Tuning a minibinder against a bacterial DnaJ domain protein

The target, a bacterial DnaJ domain protein: MVPPVAPAAAAPAPPPPPPGAAGKGSLDAGQAAELEARCAQLDQLDYFEVLRLPKDAPPAAIKKAFYAESRTYHPDRFYQLESKELKERVHELYKRVTEAYYVLRDDTKRKKYLADVTGPERAQKLRFTENSEAESKAAARKEHEEQIGTHPKGRQFYQLGASDFDAGRWSAAERNLKMALTYEPSNARYKEKLAEAKKKLEEEAKSKGDSFKIK

The starting binder, 69 residues long: MNLSKEEKEELEEEIFEKRIKLMDKDRKWIGSEKPNKLMWLKYILEDNGKLTEKELEVLEYIVEEVDKQ

The predicted pose of the binder on its target:
């Protein structure tokens, strides 16, 4: 019977503390007070404020801010502090910086989070939870389904028809879009695209007819 | 020995991406020890241009654990 845990082969010795950073981890009383003040504000801050960003920050700025903040407050910079309480607060600050990036790096999560913290429930929504993530995923799935339909076969034929349309294959586009409508007869997007394909076919037929009627 | 500038930057990016891979897989990794140590090793590499043998052993161990996820 194979044991349920991986073989105990050769896990490395506990990671050594980083030697260069440990030598610079000492804080005077003023620096410690500043760090404590930063940590104390943490429960009042949304993720944009944690990263010191405006709410319209672009993704590149979010990544850059994360790098800067995570480097500044990495717990291993403070390994040598005597205060256990302060070390725990630094760890929580770093965790919050990491959470901020996890949420703000994703367009869907960022949009939901921004709406939450600019609305009436800000105080309850400062942290992005598993429930927040589930709601974000459900909203994204619903938006996608509304955009291209809810029936799998309808979506498949719509995609084929849209591809044919983009390639100028108007007759193939019409056939595939009609097939999409057999699965979702009331889909407005399918109806609109089919009308476009029919218009292109009519324009093509007129052009060929005019061309063929040599005088 | 010291890595070329290009090799150093590639390793730094790989370390960062391994950390992100863990967090994308499961949010329980956010703020946990392995991802935190990956970022610390990245900062050591940035500052020193190299990792010691012990630091490389830790990096390899964590990368292997990430790749199992």
């Amino acid at each position: 019977m194979v044991p349920p845990v991986a073989p105990a082969a050769a896990a490395p010795a506990p990671p050594p503390p980083p030697p260069g950073a440990a030598g610079k981890g000492s804080l005077d009383a003023g620096q410690a007070a500043e760090l404590e003040a930063r940590c104390a504000q943490l429960d009042q801050l949304d993720y944009f404020e944690v990263l010191r960003l405006p709410k319209d920050a672009p993704p590149a700025a979010i990544k850059k801010a994360f790098y800067a903040e995570s480097r500044t407050y990495h717990p291993d910079r403070f390994y040598q502090l005597e205060s256990k309480e302060l070390k725990e607060r630094v760890h929580e600050l770093y965790k919050r910086v990491t959470e901020a990036y996890y949420v703000l790096r994703d367009d869907t999560k960022r949009k939901k989070y921004l709406a939450d913290v600019t609305g009436p429930e800000r105080a309850q929504k400062l942290r992005f939870t598993e429930n927040s993530e589930a709601e974000s995923k459900a909203a994204a799935r619903k938006e996608h389904e509304e955009q291209i339909g809810t029936h799998p076969k309808g979506r498949q034929f719509y995609q084929l028809g849209a591809s044919d349309f983009d390639a100028g294959r108007w007759s193939a586009a019409e056939r595939n879009l009609k097939m999409a409508l057999t699965y979702e007869p009331s889909n407005a997007r399918y109806k609109e695209k089919l009308a476009e394909a029919k218009k292109k076919l009519e324009e093509e037929a007129k052009s060929k007819g005019d061309s063929f009627k040599i005088k | 020995m010291n890595l070329s500038k290009e090799e150093k930057e590639e390793l730094e990016e790989e370390i960062f991406e391994k950390r992100i891979k863990l967090m994308d897989k499961d949010r329980k990794w956010i703020g946990s020890e392995k991802p935190n140590k990956l970022m610390w090793l990245k900062y050591i590499l940035e500052d020193n241009g190299k990792l010691t043998e012990k630091e490389l052993e830790v990096l390899e161990y964590i990368v292997e654990e990430v790749d199992k996820q």

The site is mostly helical. Binder helix 1 and the following loop lie against a patch that includes target F66, T98, Y101, Y102 and R105. Helix 2 covers target Y67, S70, R71, H74, D76 and R77, and helix 3 reaches the proline-rich stretch near the target's N-terminus. All structures and outcomes here are computed, not measured, so real binding may differ. Each variant is made from the baseline, the best design so far, and compared with it.

1. The first change is I to N at position 20 in helix 1, where isoleucine rests against target Y101 and R105. The variant underperforms in silico and is dropped. It has no reliable modelled pose. Lost hydrophobic contact might matter in this particular background, but that is a guess.

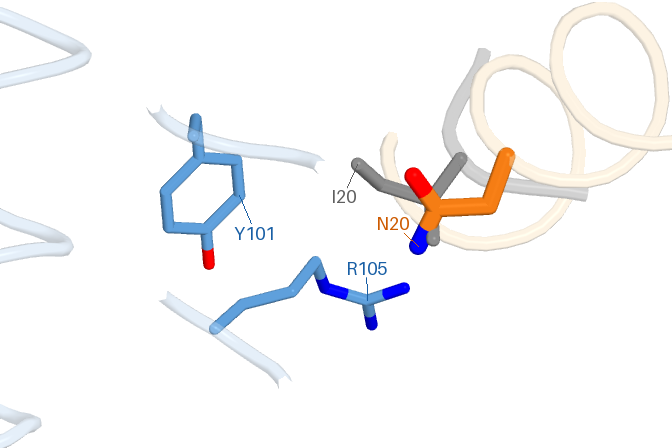
I to N at position 20 beside target Y101 and R105, with the old side chain gray, the new one orange and target residues blue. These views use one predicted model apiece and draw its polar contacts as dashes; the text goes by what most predictions agree on, which may be fewer bonds.

2. Two changes come together: R to L at position 19 and N to G at position 36. Binder R19 touches target F66 and hydrogen-bonds to T98, while binder N36 touches target Y94 and makes a backbone hydrogen bond to H74. The pair is computed to be unfavorable, and the binder's placement becomes uncertain. Leucine cannot replace arginine's hydrogen bond and glycine may loosen helix 2, so either could be responsible.

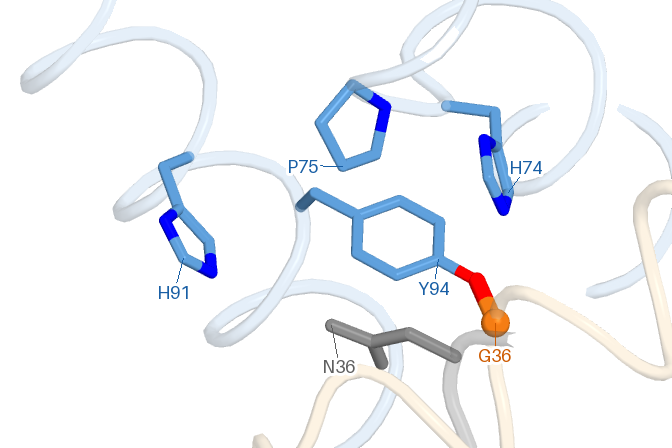
N to G at position 36, with target H74, P75, H91 and Y94.

3. N to F at position 36 alone replaces the residue next to target H74 and Y94. This is predicted to be damaging. No dependable complex emerges, though a plausible reading is that the ring is too bulky where the binder's backbone comes so close to the target.

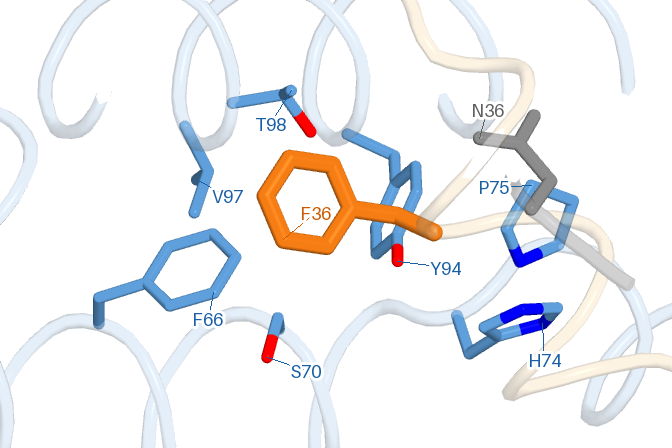
N to F at position 36, overlaid on the earlier pose near target H74, P75 and Y94.

4. This variant combines K to R at position 42 with Y to I at position 43. The lysine only grazes target Y67. The tyrosine lies against target S70, R71 and H74, hydrogen-bonding to S70 and the R71 backbone. The variant outperforms the baseline in silico, and both changes carry forward. In a shifted pose, binder R42 settles against target Y67, binder I43 touches target R71 and H74, and binder M39 gains target S70 and H74. The smaller side chain at 43 may let helix 2 seat more snugly, but neither change is tested alone.

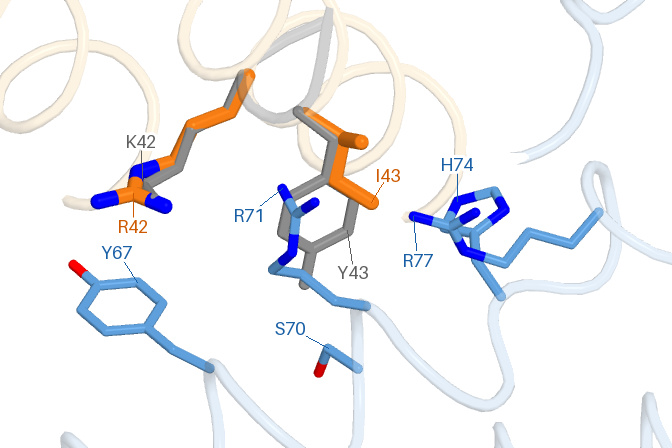
K to R at position 42 and Y to I at position 43, with target Y67, S70, R71 and H74.

5. Next is K to E at position 54, a helix 3 residue with no lasting target contact. The computed result is strongly unfavorable, with no trustworthy pose. The contacts do not explain it, although reversing a charge on an already acidic binder could disturb its electrostatics.

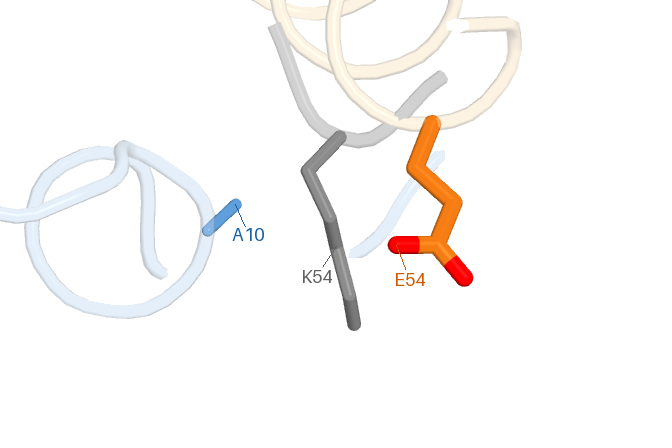
K to E at position 54, overlaid on the earlier pose with target A10.

6. D to W at position 47 replaces an aspartate that forms a salt bridge with target R71. It is predicted to be severely damaging, and the binder cannot be placed with confidence. Losing the charge pair and adding a large ring are both likely costs.

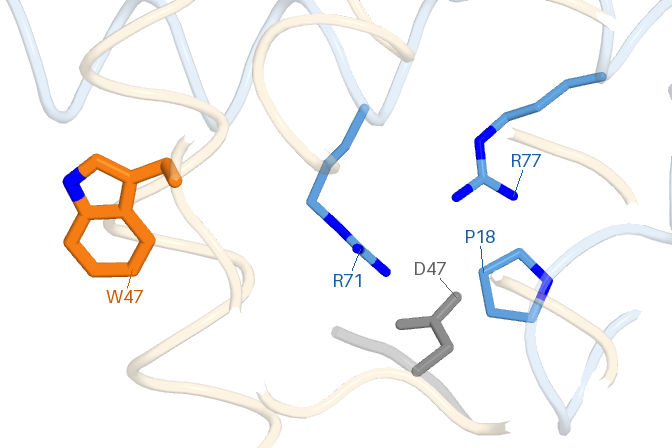
D to W at position 47, overlaid on the earlier pose with target P18, R71 and R77.

7. In helix 3, V to Y at position 58 changes a residue that makes no consistent contact with the target. This is predicted to be advantageous and joins the baseline. The tyrosine lies along target P12, A13, P14 and P15. Elsewhere, target Y67 gains a hydrogen bond from binder E46 and loses contact with binder F16. Aromatic rings stack well on prolines, which probably gives helix 3 a better grip on this stretch.

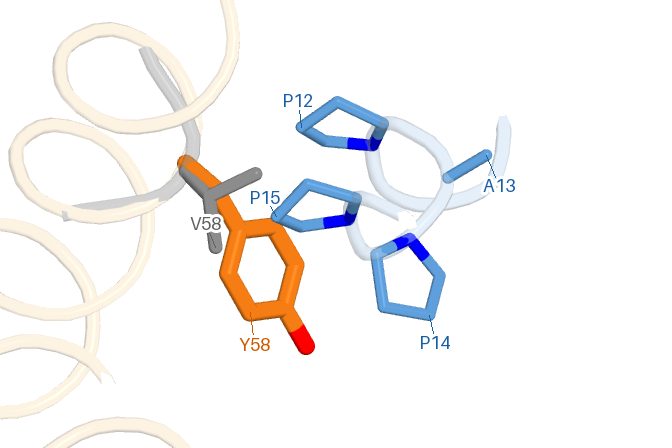
V to Y at position 58, with target P12, A13, P14 and P15.

8. N to F at position 36 returns on the updated baseline, where the asparagine still meets target H74 and Y94. The variant underperforms badly in silico. Again there is no reliable pose, consistent with too little room for a ring in either background.

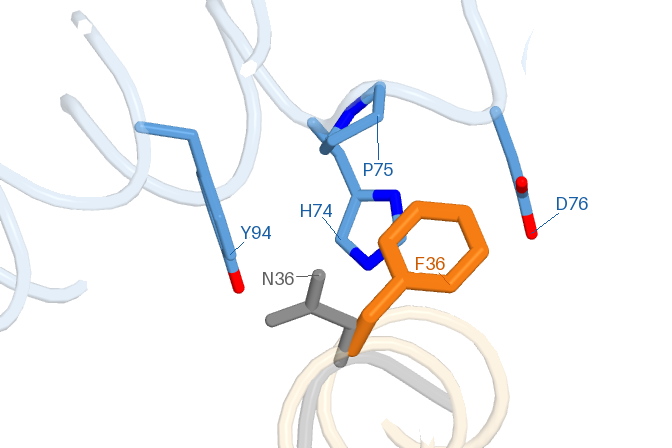
N to F at position 36, overlaid on the earlier pose near target H74, P75, D76 and Y94.

9. I to R at position 44 alters a helix 2 residue with no persistent target contact. The change is predicted to be tolerated, faring about the same, so the baseline keeps isoleucine. The arginine reaches target P18, but that contact apparently adds little.

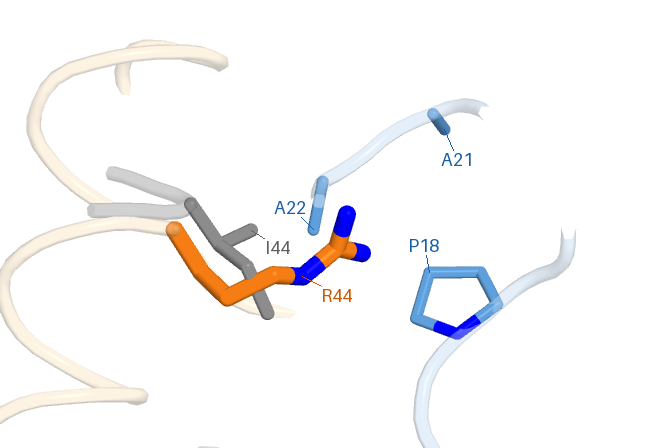
I to R at position 44, with target P18, A21 and A22.

10. W to F at position 40 shrinks a ring that sits against target P18, H74, D76 and R77. The swap is computed to be unfavorable. Phenylalanine keeps target P18, H74 and D76 and adds P17, but loses R77, which now pairs with binder D47. The broader indole probably fills this surface better.

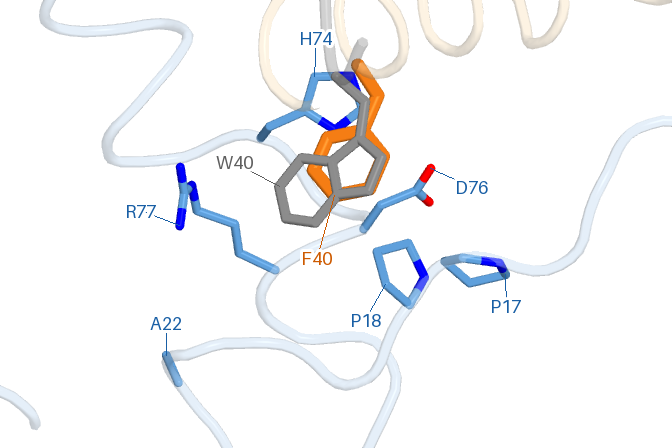
W to F at position 40, with target P17, P18, H74, D76 and R77.

11. Here E to R at position 33 accompanies W to F at position 40. The glutamate just brushes target P14, and the tryptophan has the contacts described above. In silico, the pair underperforms by a wide margin and yields no convincing pose. Since the ring swap alone costs less, the charge reversal seems to add harm, at least in combination.

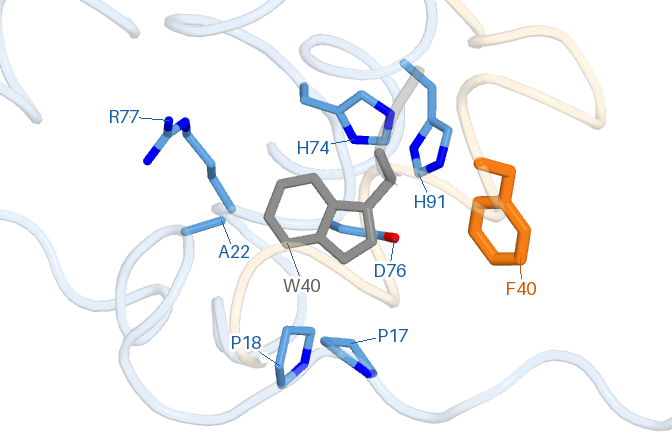
W to F at position 40, overlaid on the earlier pose with target P18, H74, D76 and R77.

12. F to Y at position 16 adds a hydroxyl to a ring nestled among target K63, F66 and Y101. It is predicted to be highly damaging, and the pose is left in doubt. One possible reason is that the hydroxyl would be buried without room or a hydrogen-bond partner.

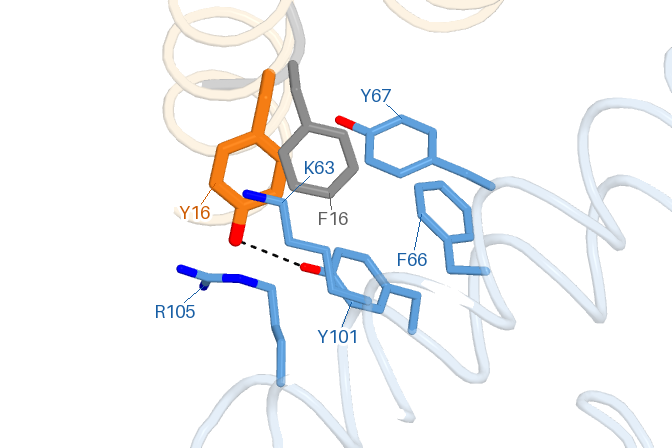
F to Y at position 16, with target K63, F66, Y67 and Y101.

13. D to L at position 24 comes with I to L at position 43. The aspartate forms a salt bridge with target R105, and the isoleucine touches target R71 and H74. Together they are computed to be very unfavorable, with no well-defined complex. The lost charge pair is a natural suspect, but the altered branching at 43 may also contribute.

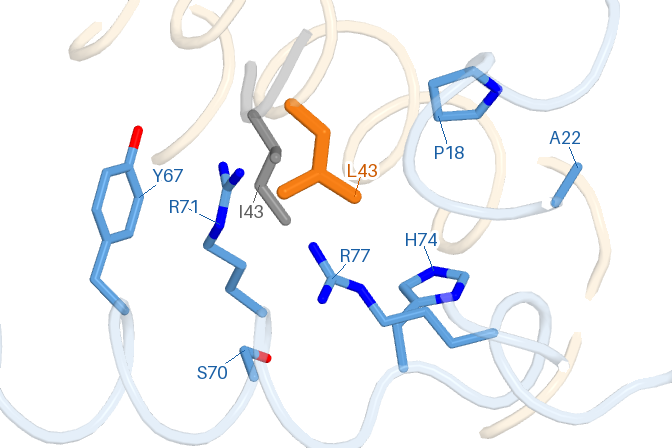
I to L at position 43, with target S70, R71 and H74.

14. I to N at position 20 is tried again, now alongside binder R42, I43 and Y58. The isoleucine still leans on target Y101 and R105. This time the variant outperforms the baseline by a large margin in silico and replaces it. Asparagine keeps only the contact with target R105. Binder M39 gains target F66, binder R42 hydrogen-bonds to target Y67, and binder I43 gains target S70. Given the opposite result in variant 1, the intervening changes may allow a smaller polar residue here to ease helix 2 into a closer fit.

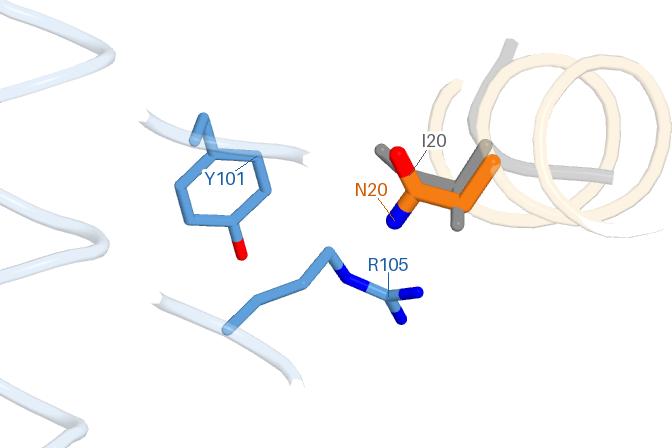
I to N at position 20, with target Y101 and R105.

15. M to F at position 23 replaces a methionine that rests on target T98. The change is predicted to be very damaging and is not kept. No credible pose results, perhaps because a rigid ring cannot fit where flexible methionine does.

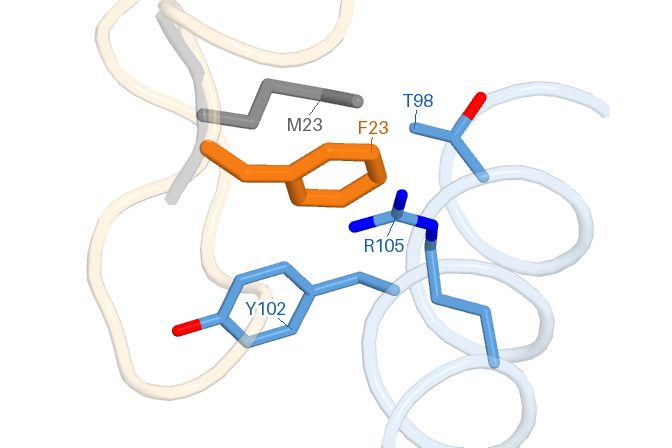
M to F at position 23, overlaid on the earlier pose with target T98, Y102 and R105.

The best design overall is variant 14: MNLSKEEKEELEEEIFEKRNKLMDKDRKWIGSEKPNKLMWLRIILEDNGKLTEKELEYLEYIVEEVDKQ

It carries I to N at position 20, K to R at position 42, Y to I at position 43 and V to Y at position 58. It far outperforms the starting binder in silico, and its interface is predicted with confidence.

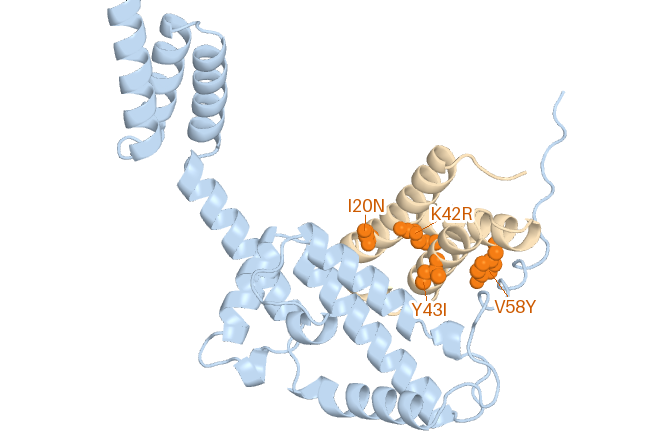
The whole final complex, with the target pale blue, the binder pale orange and side chains that differ from the start as orange spheres.

For this target, the predictions favor a hydrophobic center: binder F16 against target F66 and Y101, flexible binder M23 on target T98, and binder M39 and a full-sized W40 around target H74. Binder R42 and I43 are favored as a pair, an aromatic at 58 suits the target's prolines, and small, polar N20 helps in the binder that already has those three. Complementary charges surround this center, with binder D24 facing target R105, binder E46 and D47 facing target R71, and binder K37 facing target D76.

The predictions argue against phenylalanine at binder positions 23 or 36, a hydroxyl on the ring at 16, a smaller ring at 40, and hydrophobic replacements for the acid at 47 and possibly the one at 24. Charge reversals deserve caution even away from the interface, and a change rejected in one background can be worth retesting in another.